Researcher: The target is a ribbon-helix-helix domain-containing protein from Alphaproteobacteria.

Target sequence: MTIAGHTTSISLEPIFWHALEDQARTAALPLSALVARIDAERIREADPPNLASAIRCWLLARVSQRDECLTLPTVPGA

Starting minibinder: MNNERRTFDYTIGGVPLRVVADGGEVSATLEHGDRSMHLTQLAAIKSEAELERPIRMFKRMAKEWAADARAAN

Predicted complex (target, then binder):
Amino acid sequence: MTIAGHTTSISLEPIFWHALEDQARTAALPLSALVARIDAERIREADPPNLASAIRCWLLARVSQRDECLTLPTVPGA
Amino acid sequence: MNNERRTFDYTIGGVPLRVVADGGEVSATLEHGDRSMHLTQLAAIKSEAELERPIRMFKRMAKEWAADARAAN
Repeated sequence: MTIAGHTTSISLEPIFWHALEDQARTAALPLSALVARIDAERIREADPPNLASAIRCWLLARVSQRDECLTLPTVPGA
Repeated sequence: MNNERRTFDYTIGGVPLRVVADGGEVSATLEHGDRSMHLTQLAAIKSEAELERPIRMFKRMAKEWAADARAAN
């Protein structure tokens, strides 16, 4: 077991990074604090999703007002 | 921007921050104590001006980490 460091990896498209920044601003939280809250919520699962996936789902749920967090986005105006 | 790898090194509030721009992706590694975080913005960066925003965000996170570590210890 490697104990030298706990490595967290987050890979997100710009739209998600920007949305996350906006949510942190709205909540008056540092961006890192918002990430930590999402991470803490994620790890309460017995088999947690990766952090990037948890962030995307969290952002979608806040926009949609519903618990449905996995949908294929569509371009508005179609 | 071509496929050249660019590396930027910063120290923000005592936290080393290494930013790498490669092939249109921008990533950062933040290390503090025995914790580390690797952050990636997945997108084709079309110009050097487009690096400004992701680098600013990564610097802000490093500063926040430094402040949190001081408060925790």

All structures and binding effects here are computed, and none has been tested by experiment.

What happens with binder mutations M37->N in strand 4 and E64->L in helix 1?

Modeller: The pair is expected to reduce affinity sharply. In the starting design, M37 rests against target T8, while E64 touches target P30 and hydrogen-bonds to L31 and S32. The variant has no reliable bound arrangement, and the effects of the two mutations cannot be separated. The starting design remains the current lead.

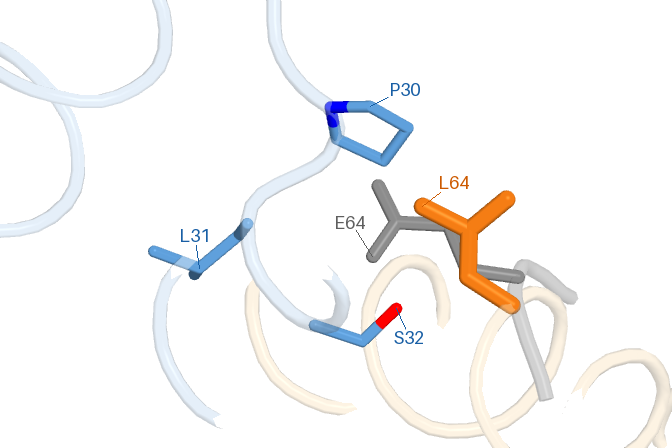
E64->L beside target P30, L31 and S32, with the old side chain gray, the new one orange and target residues blue. Throughout, dashed lines are the polar contacts of just the one model drawn; the description keeps to bonds found in a majority of the models.

Researcher: What about L42->N, in the loop after strand 4?

Modeller: It is predicted to be neutral and is not kept. Leucine lies against target S11, L12 and E13. Asparagine gives up that packing but retains the backbone hydrogen bond with L12, suggesting that the main chain matters more here.

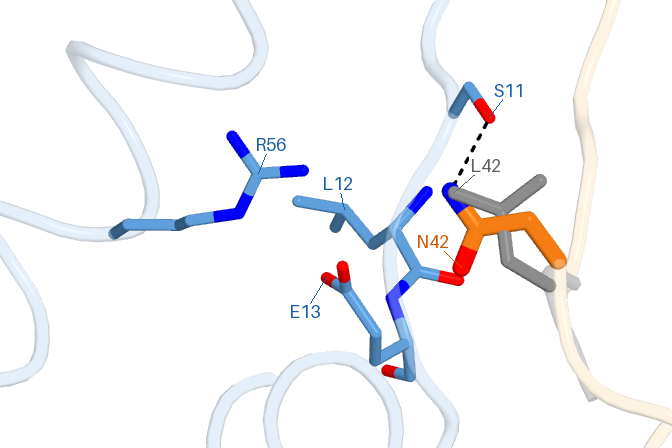
L42->N with target S11, L12, E13 and R56.

Researcher: And T40->D, within strand 4?

Modeller: This variant is far less likely to bind, by the model, and is dropped. T40 pairs its backbone with target I10 and L12, touches S11 and makes a backbone hydrogen bond to W17. With aspartate, the binder cannot be placed with confidence. A negative charge may be costly where the strands meet and water is partly excluded.

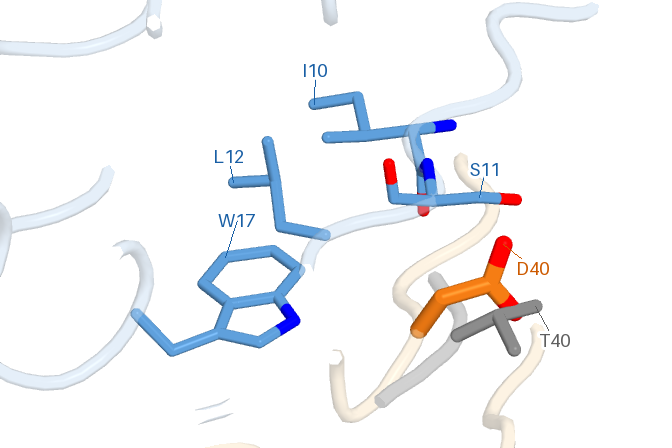
T40->D overlaid on the earlier pose, with target I10, S11, L12 and W17.

Researcher: How do R53->K and M57->Q fare together in helix 1?

Modeller: The variant is expected to be a weaker binder, so the current lead stands. R53 forms a salt bridge with target E21 and a hydrogen bond with H18, whereas lysine only leans on H18. Glutamine trades methionine's packing against target W17, E21 and L31 for a hydrogen bond to H18. Binder M61 and E64 also lose contacts with target S32. The helix probably sits less snugly, though neither mutation can be blamed alone.

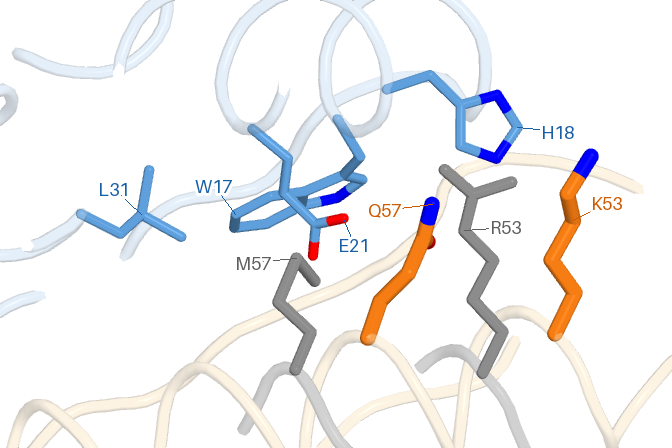
R53->K and M57->Q with target W17, H18, E21 and L31.

Researcher: What of D34->E, in the loop before strand 4, with L39->V in the strand?

Modeller: Predicted affinity is about the same, and neither is retained. Both acids at position 34 only graze the target. The shorter valine keeps contact with target W17 but loses I10, and binder M61 and E64 stop packing against target S32. Some lost packing seems tolerable.

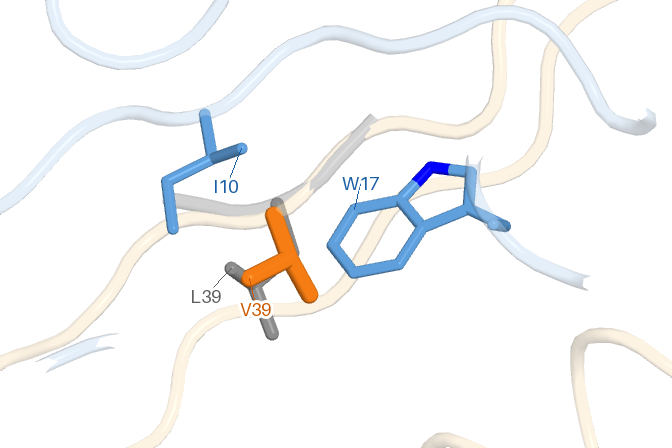
L39->V with target I10 and W17.

Researcher: Suppose Q41->Y in strand 4 is combined with M61->F in helix 1?

Modeller: That is expected to enhance affinity, and this variant becomes the current lead. Tyrosine keeps glutamine's contacts with target P14 and W17, and adds packing and a hydrogen bond to H18. Phenylalanine covers target L31 and S32 as methionine does, while binder E64 loses its packing against S32. The rings plausibly suit this partly hydrophobic surface, but the credit belongs to the pair.

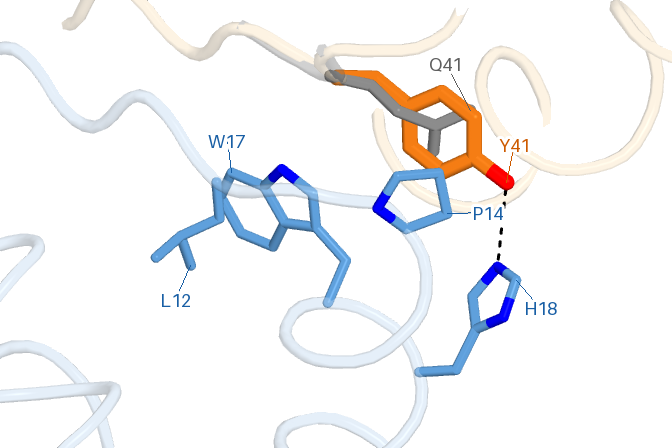
Q41->Y with target L12, P14, W17 and H18.

Researcher: On that background, what does the loop mutation D34->S do?

Modeller: It is predicted to be harmless, with no gain, so D34 stays. In the current lead, aspartate makes a backbone hydrogen bond to target H6, while serine merely brushes G5 and H6. That bond appears dispensable.

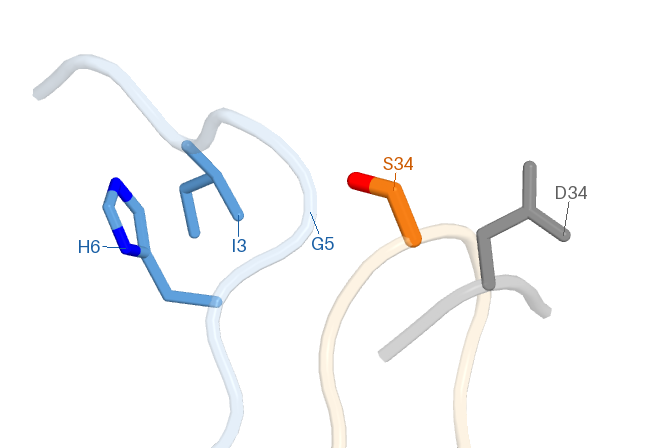
D34->S with target I3, G5 and H6.

Researcher: How about L42->R in the loop and M57->L in the helix?

Modeller: Together they are predicted to be neutral, and the current lead is unchanged. Arginine preserves the old contacts and adds a hydrogen bond to target S11 and a salt bridge with E13. Leucine at 57 holds target W17 and E21 but loses L31, against which binder E64 now packs. Gains and losses may cancel, or the new polar bonds may be worth little in competition with water.

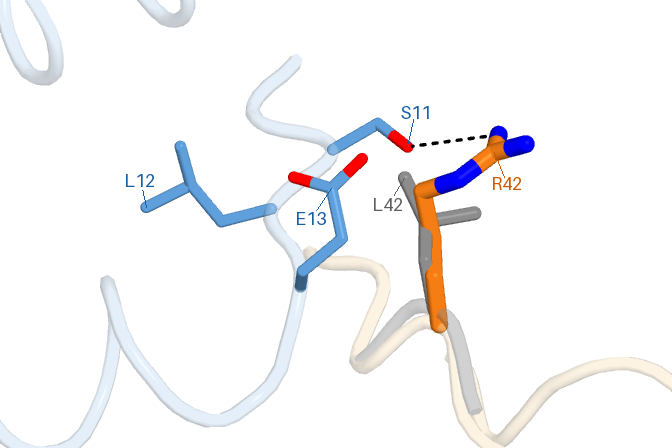
L42->R with target S11, L12 and E13.

Researcher: And R35->K, at the start of strand 4?

Modeller: Little change in affinity is expected, and R35 stays. Both side chains are positively charged and scarcely reach target H6, so there is probably little to gain or lose.

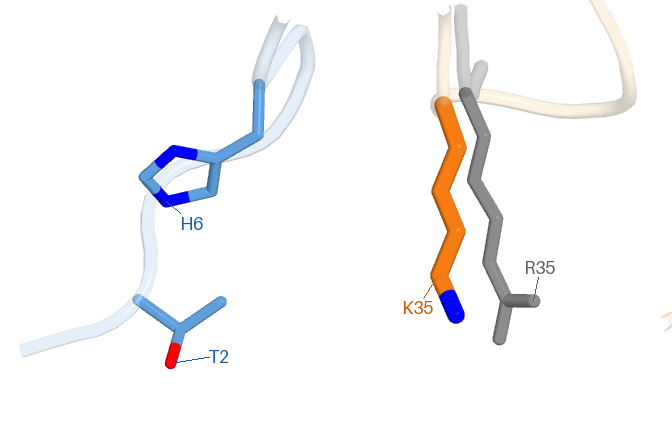
R35->K with target T2 and H6.

Researcher: What follows from R53->Y with M57->R in the helix?

Modeller: By the model, this variant is about as likely to bind as the current lead, which it does not replace. Tyrosine lies against target H18 and hydrogen-bonds to E21. Arginine at 57 takes over the salt bridge with target E21 and keeps L31, but loses W17. Binder F58 picks up that tryptophan, while binder Y41 loses its hold on target H18. The helix seems able to cover this patch in more than one way.

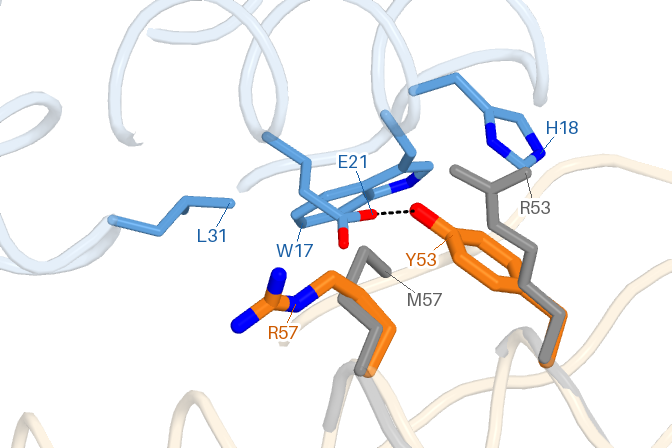
R53->Y and M57->R with target W17, H18, E21 and L31.

Researcher: What if both loops flanking strand 4 change, through D34->Q and L42->M?

Modeller: The predicted effect is neutral, and neither carries forward. Glutamine loses the backbone hydrogen bond to target H6. Methionine, hydrophobic like leucine, reproduces the packing along target S11, L12 and E13 and the backbone bond with L12.

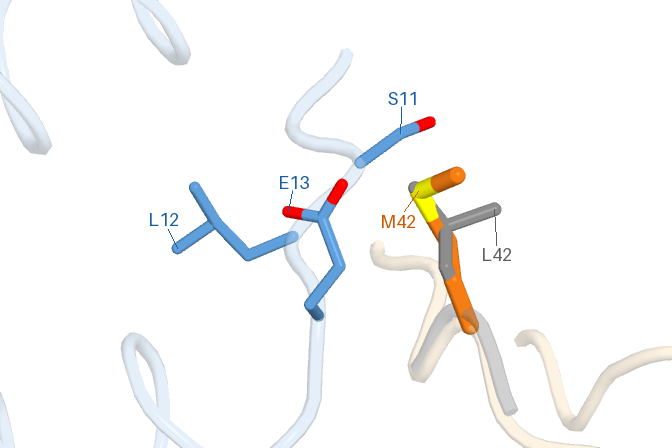
L42->M with target S11, L12 and E13.

Researcher: What does M37->K do in strand 4?

Modeller: It is predicted to be severely deleterious and is discarded. Methionine sits against target T8, whereas lysine yields no dependable complex. The side chains are similar in length, so the likely problem is a charge at a sheltered contact. The earlier asparagine may likewise be too polar, although it is never seen alone.

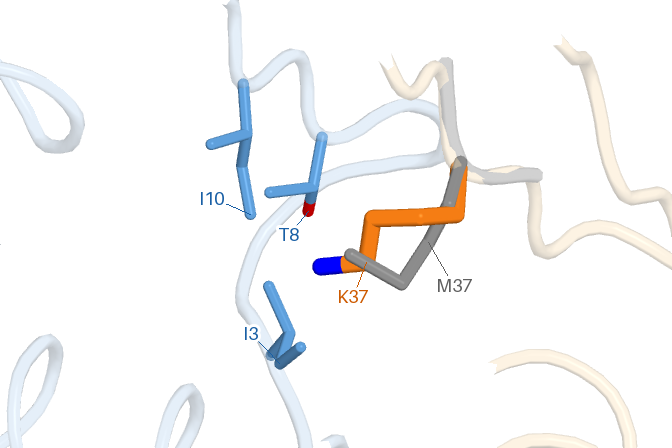
M37->K overlaid on the earlier pose, with target I3, T8 and I10.

Researcher: And D68->E, far along helix 1?

Modeller: Affinity is expected to hold steady, so D68 remains. Glutamate adds length with the same charge, yet like aspartate it only skims target S32.

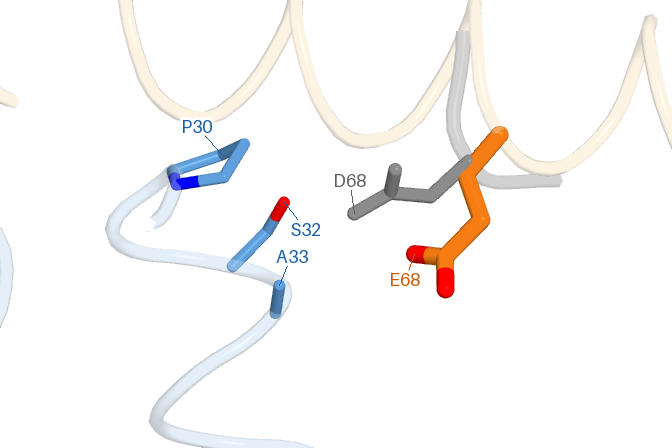
D68->E with target P30, S32 and A33.

Researcher: How does F61->E fare in that helix?

Modeller: The variant is expected to be a much weaker binder, and F61 is kept. Phenylalanine rests on target L31 and S32, but with glutamate no trustworthy placement emerges. Putting a carboxylate beside that leucine probably both removes hydrophobic packing and partly buries a charge.

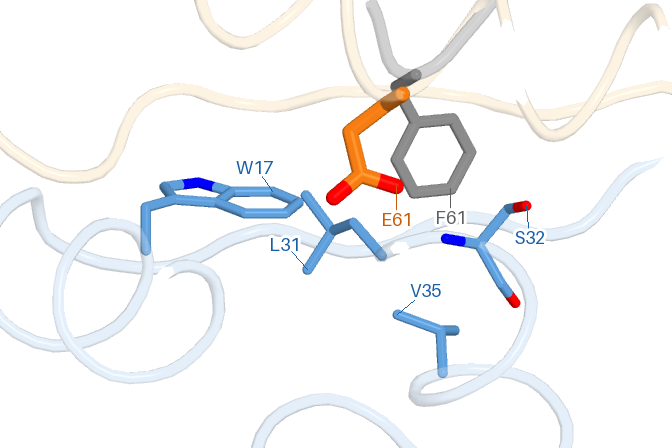
F61->E overlaid on the earlier pose, with target W17, L31, S32 and V35.

Researcher: What about S36->Q and T40->H, both in strand 4?

Modeller: They are predicted to be harmless but no help, and are not adopted. Glutamine keeps the backbone pairing with target H6 and T8, packing against T7 where serine hydrogen-bonds to it. Histidine retains the backbone bonds to target I10, L12 and W17 and still touches S11, though the hydrogen bond to S11 goes. Larger polar side chains seem acceptable while the strand pairing survives.

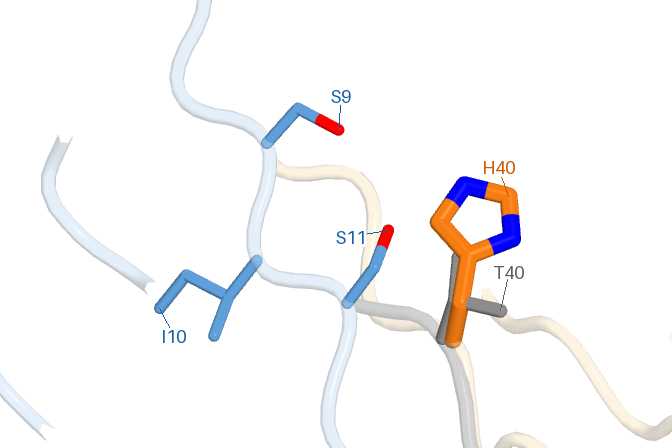
T40->H with target S9, I10 and S11.

Researcher: And the charge reversal E64->K in helix 1?

Modeller: It is predicted to be beneficial, making this variant the current lead. Glutamate touches target P30 and hydrogen-bonds to the backbone of L31, whereas lysine keeps only the P30 contact. The contacts therefore do not explain the gain. Longer-range electrostatics is one possibility.

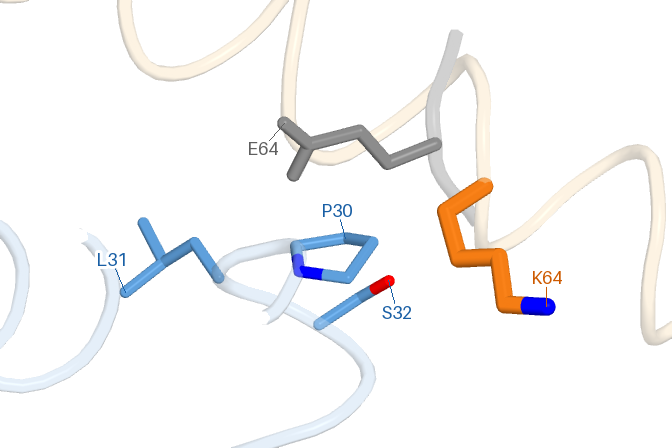
E64->K with target P30, L31 and S32.

Researcher: Which design is best overall?

Modeller: The one carrying Q41->Y, M61->F and E64->K, which is expected to be a much stronger binder than the start. Its interface is confidently modelled, with F61 also reaching target V35.

Final sequence: MNNERRTFDYTIGGVPLRVVADGGEVSATLEHGDRSMHLTYLAAIKSEAELERPIRMFKRFAKKWAADARAAN

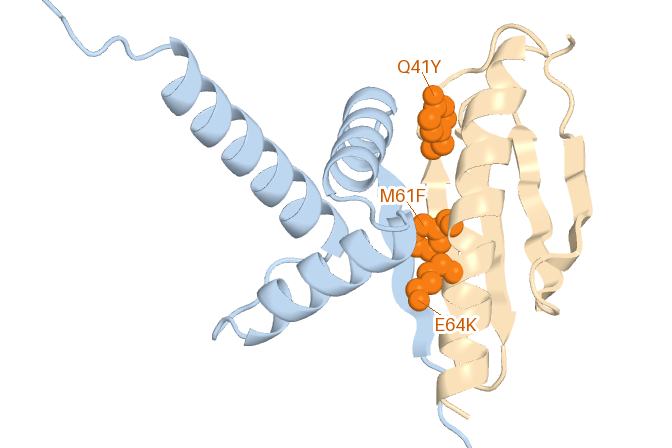
The final complex, with the target pale blue, the binder pale orange and side chains that differ from the start as orange spheres.

Researcher: What does this target want from a binder?

Modeller: The predictions favor a strand whose backbone, at binder positions 36, 38, 40 and 42, pairs with the target from H6 to L12. Between those positions, they favor methionine at 37 against target T8, leucine or valine at 39 against target W17, and tyrosine at 41 across target P14, W17 and H18.

On the binder helix, they favor side chains at 53 and 57 that together engage target H18, E21 and the nearby hydrophobic surface, as arginine and methionine do. Phenylalanine suits 61, though its benefit is seen only alongside Y41, and lysine is preferred over glutamate at 64.

Binder positions 34, 35, 42 and 68 tolerate the mutations tried, without predicted gain. The changes to avoid are lysine at 37, aspartate at 40 and glutamate at 61, each of which puts a charge on an uncharged contact, along with the pairs M37->N with E64->L and R53->K with M57->Q.